An antibody Fv against the helical face of tubulin-specific chaperone A

A glutamate stood out on the helical surface of tubulin-specific chaperone A from Eurotiomycetidae, at the spot where the third heavy-chain loop of an antibody Fv came to rest. That Fv was mutated by a script, and each new design was compared with the best so far, the incumbent. All structures and binding effects described here were computed, and only experiments could confirm them.

Target sequence: MAPRSQLEIATSAVQRLVKEEASYRREAEQQKERIKKLEAQDASTDENRDYMLKQERLALEETERIFPSLKQKIEESIAKLNGLLVEEGKKGAESNVEHINAAKEAIANARVAEREIA

Starting Fv: VH: QVQLVQSGAEVKKPGSSVKVSCKASGGIFSEDIYSWVRQAPGQGLEYLGWIYHGKGETKYNEKFKGRVTITADKSTSTAYMELSSLRSEDTAVYYCARLIKRRFIGFVSIYWGQGTMVTVSS VL: DVVMTQSPLSLPVTLGQPASISCRSSQSLDSDGGSSDLYWFQQRPGQSPRRLIYKAFIRYSGVPDRFSGSGSGTDFTLKISRVEAEDVGVYYCMQLLHDPYTFGQGTKLEIK

Predicted structure:
């Protein structure tokens, strides 16, 4: 039960943010699909249709407001993890290759998630 | 804009019951959860229970099991909390809170009512 | 039940100085979706609770950017970069992952 290194902790933090971004993106996609479905309905066939459409549009706006904060958090977490990678590299032969590789992969995935944020 | 409007302050005698209402303006989806929370004078927040508005499913804090009943009326977009067998220590401000659960991201939207003062005294 | 422990319980701060409030949970608040189900609320004197932060670090609309949240797992922090007079009140953390939902004891912020 040795404590996790700062490199491992920061790697996990980045991985969780990538997962979080994917969850918010999926929510926004589902909301857009529901809006499109409601827009295609004939308003005369369901008196609640206009009300539901208004509520779904507000929900989408709420979800989309999250992404600027999430993008900033991802950028900050990548910067922290890069700093820890530099420190691990200074250990030379004593560095942990598995932890370095996991951190590099986490950064690559986080850069993709960051680019997906418009 | 969602607003929660609670019923007015009440003065009650020990042993009686109180029923507090919480009306949501701006429309309600069946996925909304209404929670009830109280705050005794000078004290912190204490969770009572919740109701899943459209389904009628309820959950209660075990501390209050048997004394708290939470209900909802979908046609009026109103949730109710009834506390029975009142004691002086039940004197508190009672809040409703609306929690909107999203499919993939869980709770995001949390709205609070203005509070209802319930005073229990002989 | 998940125990939420705040520190400090009383926080006198000089205007314009930073403030930091800790919240620790007895169980992890990390959800399967990657977020932490930890929320911060402000209660000004005589008012109902006001939402500040959701999912550990995301500000609600209308919350000034001097408020920030951080943390994951069991250890969370609310920071105010420069305290203003309007920030006086009690700050609560709340978890919405484990039933029953639970709150911290509150941290009373005062201007000294």
């Amino acid at each position: 039960m040795a404590p996790r290194s700062q490199l491992e902790i920061a790697t996990s933090a980045v991985q969780r943010l990538v997962k979080e971004e994917a969850s918010y993106r999926r929510e926004a996609e589902q909301q857009k699909e529901r809006i499109k479905k409601l827009e295609a309905q004939d308003a005369s066939t369901d008196e609640n249709r206009d009300y539901m459409l208004k509520q779904e549009r507000l929900a989408l706006e709420e979800t989309e407001r999250i992404f600027p904060s999430l993008k900033q958090k991802i950028e900050e977490s990548i910067a922290k993890l890069n700093g820890l990678l530099v420190e691990e590299g200074k250990k030379g032969a004593e560095s942990n290759v598995e932890h370095i590789n996991a951190a590099k992969e986490a950064i690559a995935n986080a850069r993709v998630a960051e680019r997906e944020i418009a | 804009q969602v607003q929660l409007v609670q019923s007015g302050a009440e003065v009650k005698k020990p042993g009686s019951s109180v029923k507090v209402s919480c009306k949501a303006s701006g429309g309600i989806f069946s996925e909304d959860i209404y929670s009830w929370v109280r705050q005794a004078p000078g004290q912190g927040l204490e969770y009572l229970g919740w109701i899943y508005h459209g389904k009628g499913e309820t959950k209660y804090n075990e501390k209050f099991k048997g004394r708290v009943t939470i209900t909802a009326d979908k046609s009026t977009s109103t949730a109710y909390m009834e506390l029975s067998s009142l004691r002086s220590e039940d004197t508190a401000v009672y809040y409703c809170a609306r929690l909107i659960k999203r499919r993939f991201i869980g709770f995001v939207s949390i709205y609070w009512g203005q509070g209802t003062m319930v005073t229990v005294s002989s | 039940d998940v125990v939420m422990t705040q520190s400090p319980l009383s926080l006198p701060v000089t205007l314009g100085q930073p403030a930091s409030i800790s919240c620790r949970s007895s169980q992890s608040l990390d959800s399967d979706g990657g977020s932490s189900d930890l929320y911060w609320f402000q209660q000004r004197p005589g008012q109902s609770p006001r939402r500040l932060i959701y999912k550990a670090f995301i500000r609600y609309s209308g919350v000034p950017d001097r408020f920030s949240g951080s943390g994951s797992g069991t250890d969370f922090t609310l920071k105010i970069s420069r305290v203003e007079a309007e920030d006086v009140g009690v700050y609560y953390c709340m978890q919405l992952l484990h039933d029953p939902y639970t709150f911290g004891q509150g941290t009373k912020l005062e201007i000294k």

Binder residues are marked HC (heavy chain) or LC (light chain), and unmarked residues belong to the target. Numbering runs sequentially along each chain. At the start, HC residues 102 to 105 gathered around E27, and the first HC loop reached Y51 and Q55. The first LC loop lay along the helix from R16 to S23, while the second covered a patch that included L17, Y24 and L70.

Engineered into the starting Fv, V to T at HC position 108 and G to H at LC position 33 were predicted to tighten binding. HC V108 had rested against E62, which the threonine only grazed, and LC H33 kept the backbone hydrogen bond to S23. A polar side chain may have suited the edge of a carboxylate better than valine did, but the contacts offered no clear explanation. This design became the incumbent.

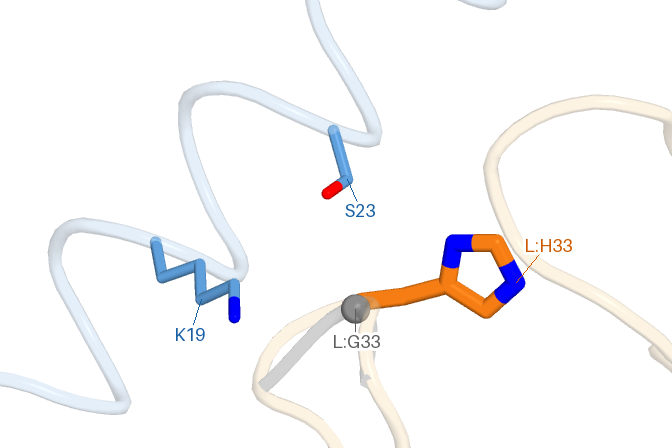
G to H at LC position 33, with the old residue in gray, the new one in orange and target residues K19 and S23 in blue. Here and below, any dashes link polar atoms that lie close in one sampled model; the text goes by what most predictions agree on, which may be fewer bonds.

The pairing of I to T at HC position 105 with K to H at LC position 55 was computed to underperform the incumbent by a wide margin. HC I105 had nestled against S23, Y24 and E27, while LC K55 skirted E20 and Y24. The mutant could not be placed reliably on the target. It may have missed the isoleucine's nonpolar bulk, the lysine's charge near E20, or both.

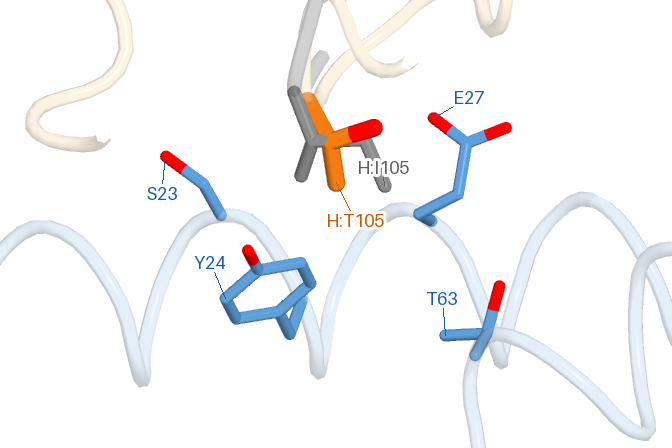
I to T at HC position 105, beside target residues S23, Y24, E27 and T63.

In terms of predicted binding, I to L at HC position 28 and R to T at HC position 103 made the Fv far inferior to the incumbent. HC I28 had leaned on M52, and HC R103 had formed a backbone hydrogen bond to E27. No dependable complex emerged. Threonine branches close to the main chain and might have distorted the loop, although the leucine could also have contributed.

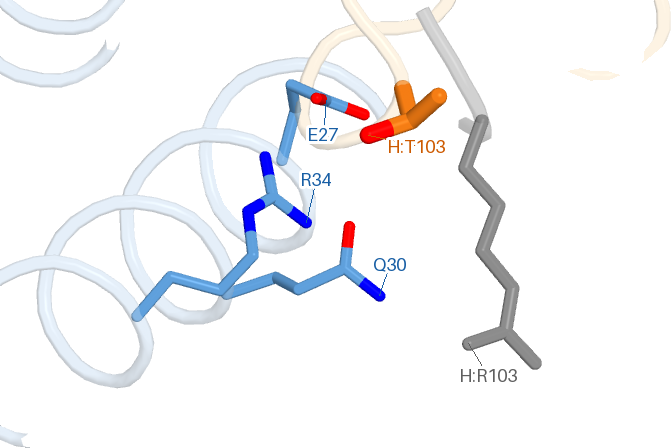
R to T at HC position 103, overlaid on the earlier pose near target residues E27, Q30 and R34.

Introduced together, R to F at HC position 98 and G to I at LC position 34 greatly loosened modelled binding. HC R98 had made no persistent contact with the target, and LC G34 had only brushed R16, K19 and E20. The new binding geometry was uncertain. A glycine so near a helix may leave no room for isoleucine, and the arginine may have supported its own loop.

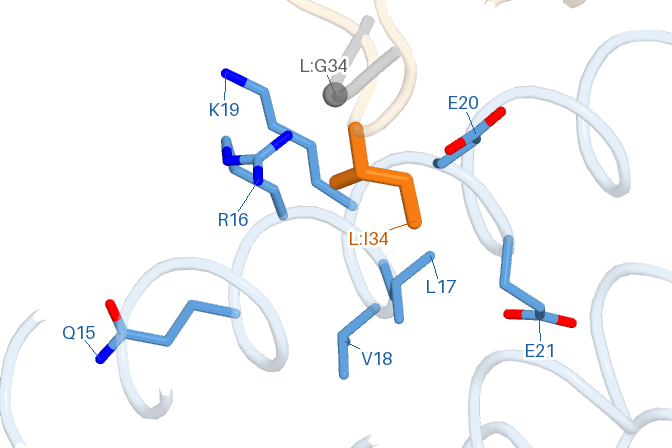
G to I at LC position 34, overlaid on the earlier pose along target residues Q15 to E21.

The design carrying D to T at LC position 32 and F to N at LC position 57 fell far short of the incumbent in predicted binding. LC D32 had made a backbone hydrogen bond to K19, and the ring of LC F57 had lain across L17, E20 and K73. Asparagine offers little to cover a leucine or a lysine's hydrocarbon stem, which may be why no convincing complex formed.

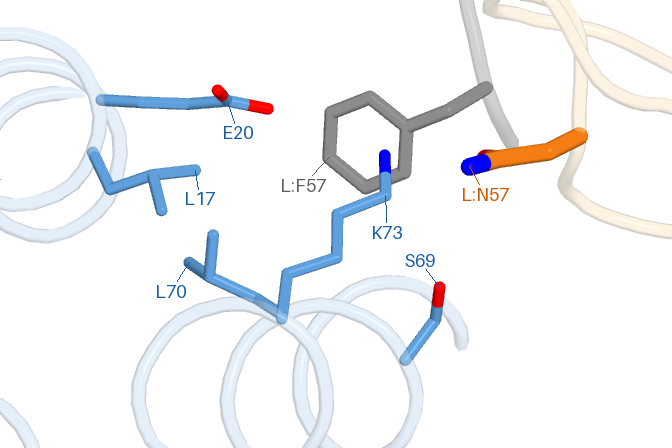
F to N at LC position 57, among target residues L17, E20, L70 and K73.

As a binder, the design with R to I at HC position 102 and T to R at HC position 108 was expected to be much poorer than the incumbent. HC R102 had pressed against E27 and A59 and formed a salt bridge with E62, which HC T108 scarcely reached. The mutant had no well-defined placement. Supplying an arginine elsewhere near E62 apparently did not replace the original one.

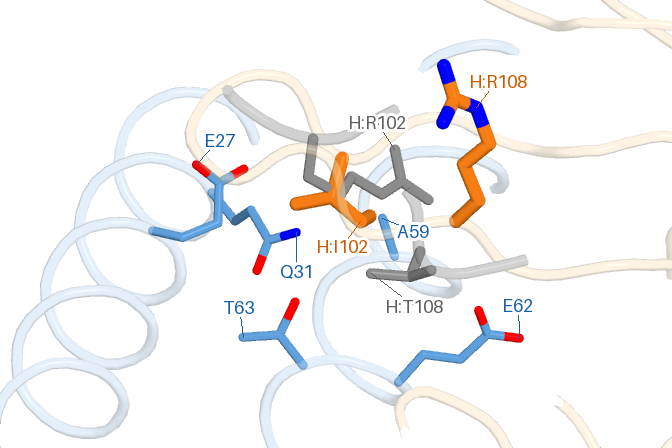
R to I at HC position 102 and T to R at HC position 108, near target residues E27, A59 and E62.

Built into the incumbent, R to N at HC position 103 and I to N at HC position 105 sharply weakened computed binding. The old residues had provided a backbone hydrogen bond to E27 and packing against S23, Y24 and E27, respectively. New contacts could not be assigned with confidence. As with threonine earlier, a small polar group may have been a poor substitute for HC I105.

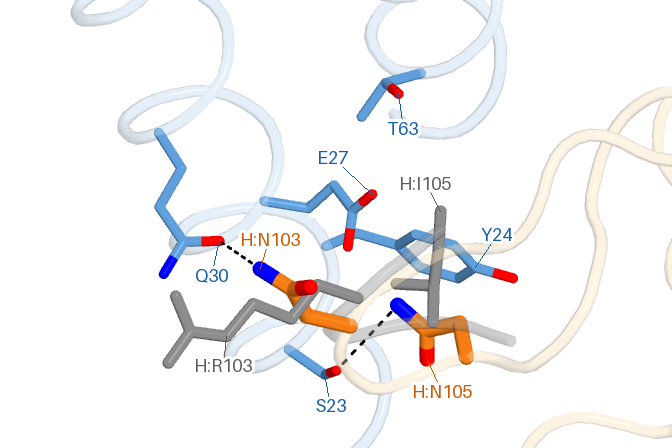
R to N at HC position 103 and I to N at HC position 105, with target residues Y24, E27 and Q30.

The combination of I to Y at HC position 105 and H to Q at LC position 33 was predicted to trail the incumbent badly. It altered both the packing around Y24 and the residue whose backbone hydrogen bond reached S23, and it left the complex unresolved. Tyrosine may have been too bulky where isoleucine had fitted, though the glutamine's share was unknown.

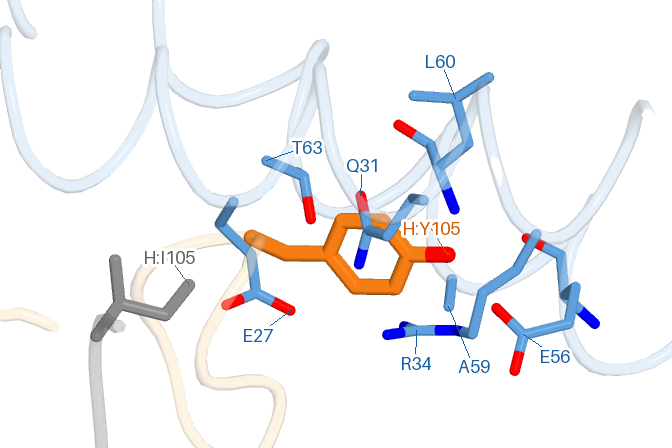
I to Y at HC position 105, overlaid on the earlier pose with target residues E27, Q31, A59 and T63.

For binding the target, E to R at HC position 31 and I to L at LC position 58 were predicted to make the Fv superior to the incumbent. HC E31 had lacked a steady partner, whereas the arginine formed a salt bridge with E56, despite lying close to the like charge of R34. LC L58 preserved the contact with I66. Elsewhere, HC I28 gained packing against Q55, and HC S109 lost its hydrogen bond to E62. The new salt bridge was a plausible but unproven source of the gain, and both mutations were carried forward.

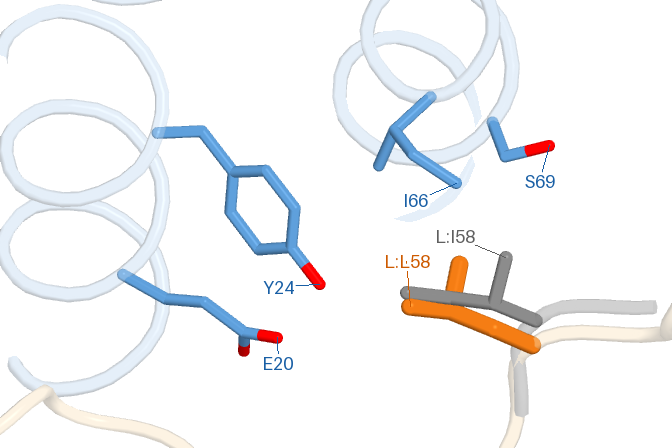
I to L at LC position 58, beside target residues Y24, I66 and S69.

Added to this incumbent, S to D at LC position 31 and H to E at LC position 33 loosened predicted binding severely. The original residues had made backbone hydrogen bonds to R16 and S23, respectively, and the mutant found no trustworthy orientation. Extra carboxylates in an already acidic loop may have repelled one another or E20.

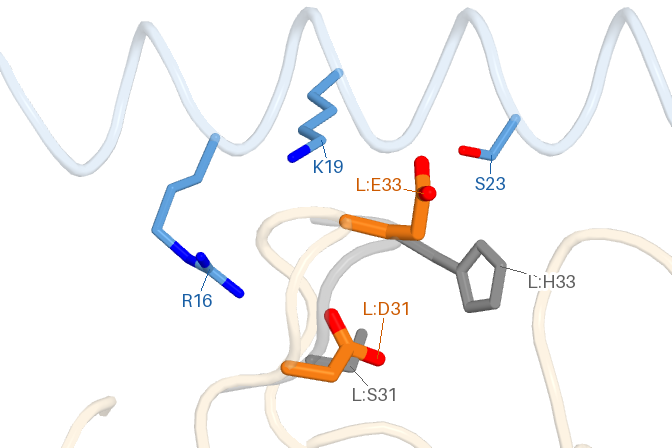
S to D at LC position 31 and H to E at LC position 33, overlaid on the earlier pose near target residues R16, K19 and S23.

The pairing of F to Y at HC position 104 with D to V at LC position 30 outperformed the incumbent in computed binding. The tyrosine retained the ring's contacts with R26, E27 and Q30 and the backbone hydrogen bond to E27. It added a hydrogen bond to R26 and a backbone hydrogen bond with S23, suggesting that its hydroxyl suited this polar rim. LC V30 still lay against R16 but gave up the salt bridge. Meanwhile, LC H33 took over packing against S23 from HC I105, exchanged its backbone bond there for a side-chain one, and gained a main-chain hydrogen bond with E20. Both mutations were kept, their separate contributions unknown.

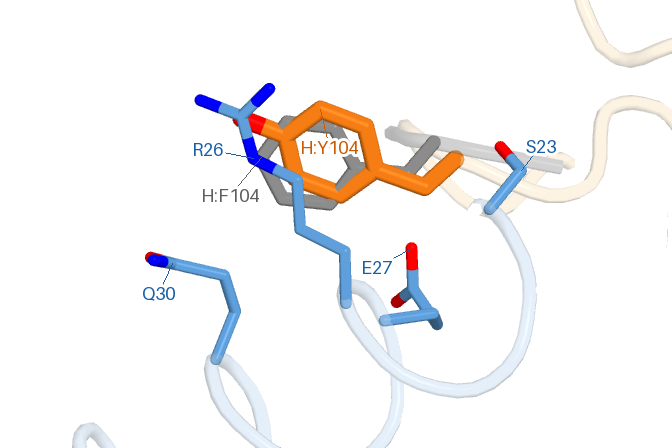
F to Y at HC position 104, with target residues S23, R26, E27 and Q30.

Engineered into that design, Y to T at HC position 104 and G to N at LC position 34 were predicted to weaken binding greatly. The threonine kept the backbone bond to E27 and added a side-chain bond, but lost the ring's packing and the bonds to S23 and R26. LC N34 settled against K19, while LC D32 lost its bond to that lysine. HC R103 left its bond to E27 and approached the positive R34, and the salt bridge from HC R31 to E56 disappeared. The new contacts seemingly could not repay these losses.

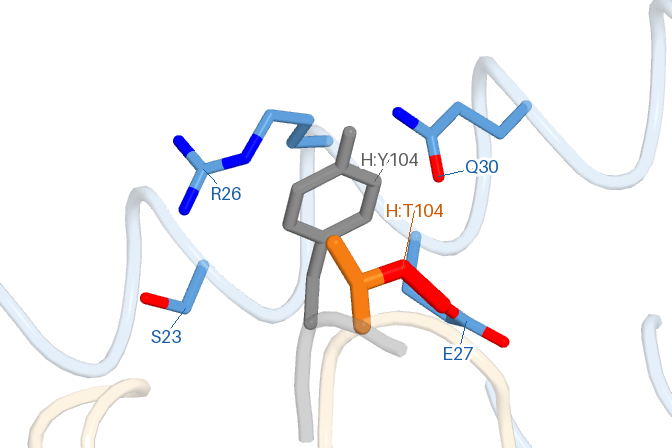
Y to T at HC position 104, with target residues S23, R26, E27 and Q30.

In terms of modelled affinity, R to Y at HC position 102 and R to H at HC position 103 left the Fv far below the incumbent. The first arginine had lain against E27, and the second had made a backbone hydrogen bond to it. No reliable arrangement was found for the mutant. Removing positive charge from a loop facing E27 and E62 was a reasonable suspect.

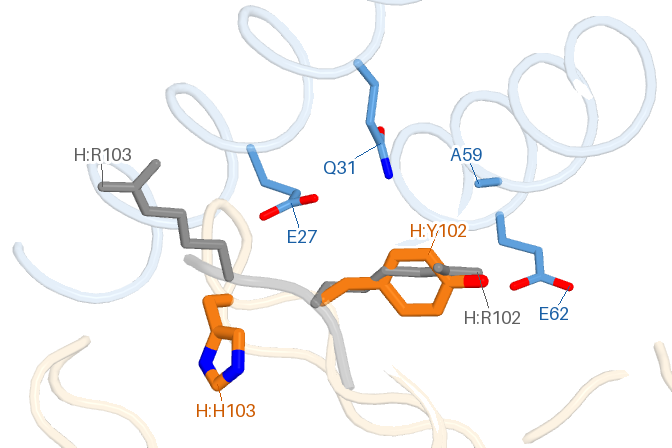
R to Y at HC position 102 and R to H at HC position 103, overlaid on the earlier pose near target residues E27 and E62.

Placed in the incumbent, R to Y at HC position 103 and L to E at LC position 58 caused a large drop in predicted binding. HC R103 had bonded to E27 and LC L58 had rested on I66, but their replacements could not be located with confidence. A carboxylate would be expected to sit poorly against isoleucine, although the loss of the arginine again confounded the comparison.

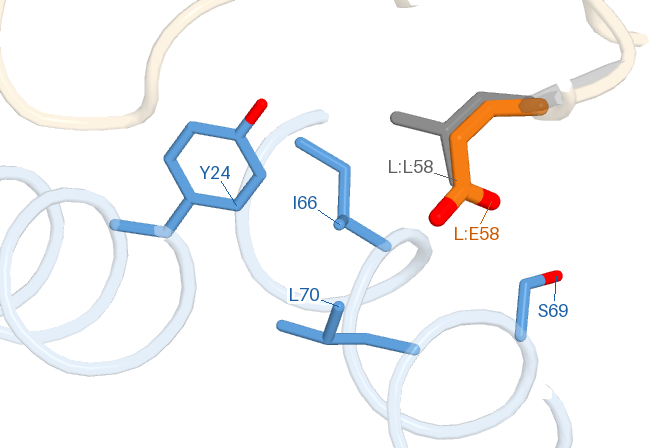
L to E at LC position 58, overlaid on the earlier pose near target residues Y24, I66 and L70.

The design with V to D at LC position 30 and K to V at LC position 55 was computed to underperform the incumbent heavily. LC V30 had contacted R16, and LC K55 had lightly touched E20 and Y24. The mutant's binding mode was unclear. Because earlier incumbents had carried LC D30, suspicion fell more on losing the lysine, whose charge may have mattered more than its sparse contacts implied.

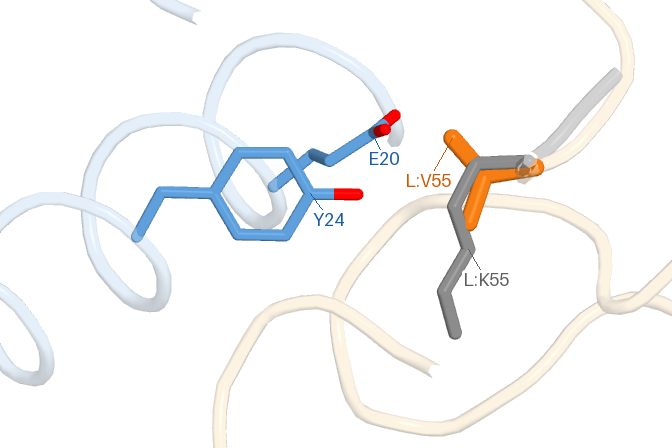
K to V at LC position 55, overlaid on the earlier pose beside target residues E20 and Y24.

Judged by predicted binding, S to G at LC position 35 and L to Q at LC position 58 made the Fv much inferior to the incumbent. The glycine surrendered most of the serine's contact with E20, while the glutamine stayed against I66 and added a hydrogen bond to S69. The HC gained contacts with Y51, Q30 and S23 but lost packing against Q55, and LC H33 lost its hydrogen bonds to E20 and S23. A more flexible first LC loop, or a polar group beside I66, may have outweighed the additions.

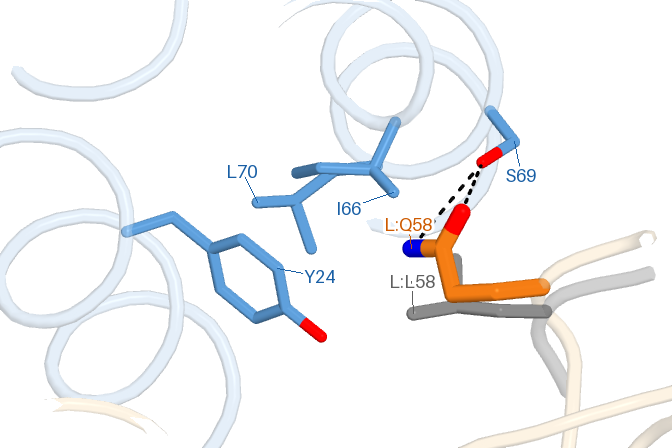
L to Q at LC position 58, with target residues Y24, I66, S69 and L70.

The best design overall carried HC R31, Y104 and T108 together with LC V30, H33 and L58. It was predicted to bind far better than the starting Fv, with a confidently modelled interface.

Final Fv: VH: QVQLVQSGAEVKKPGSSVKVSCKASGGIFSRDIYSWVRQAPGQGLEYLGWIYHGKGETKYNEKFKGRVTITADKSTSTAYMELSSLRSEDTAVYYCARLIKRRYIGFTSIYWGQGTMVTVSS VL: DVVMTQSPLSLPVTLGQPASISCRSSQSLVSDHGSSDLYWFQQRPGQSPRRLIYKAFLRYSGVPDRFSGSGSGTDFTLKISRVEAEDVGVYYCMQLLHDPYTFGQGTKLEIK

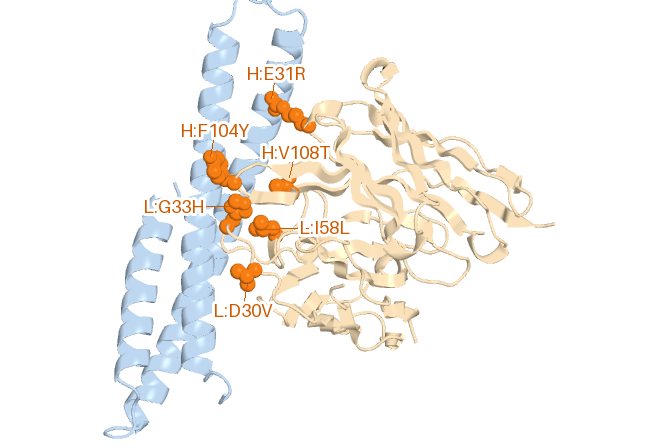
The final complex, with the target in pale blue, the binder in pale orange and side chains that differ from the start as orange spheres.

Taken together, the predictions favored a binder that surrounded E27 with arginines at HC positions 102 and 103, a hydrogen-bonding aromatic ring at HC position 104 and an aliphatic side chain at HC position 105. On one flank, they favored an arginine at HC position 31 within reach of E56. On the other, they favored an aromatic residue at LC position 57 over L17 and L70, an aliphatic one at LC position 58 against I66, and a lysine at LC position 55 near E20. LC H33, G34 and S35 let the first LC loop follow the helix closely.

Every mutation was tested with a partner, so these preferences remained inferences. The predictions argued against stripping positive charge from the third HC loop, crowding more acids into the first LC loop, enlarging LC G34, or trading nonpolar packing for small polar side chains, even when the trade brought a new hydrogen bond.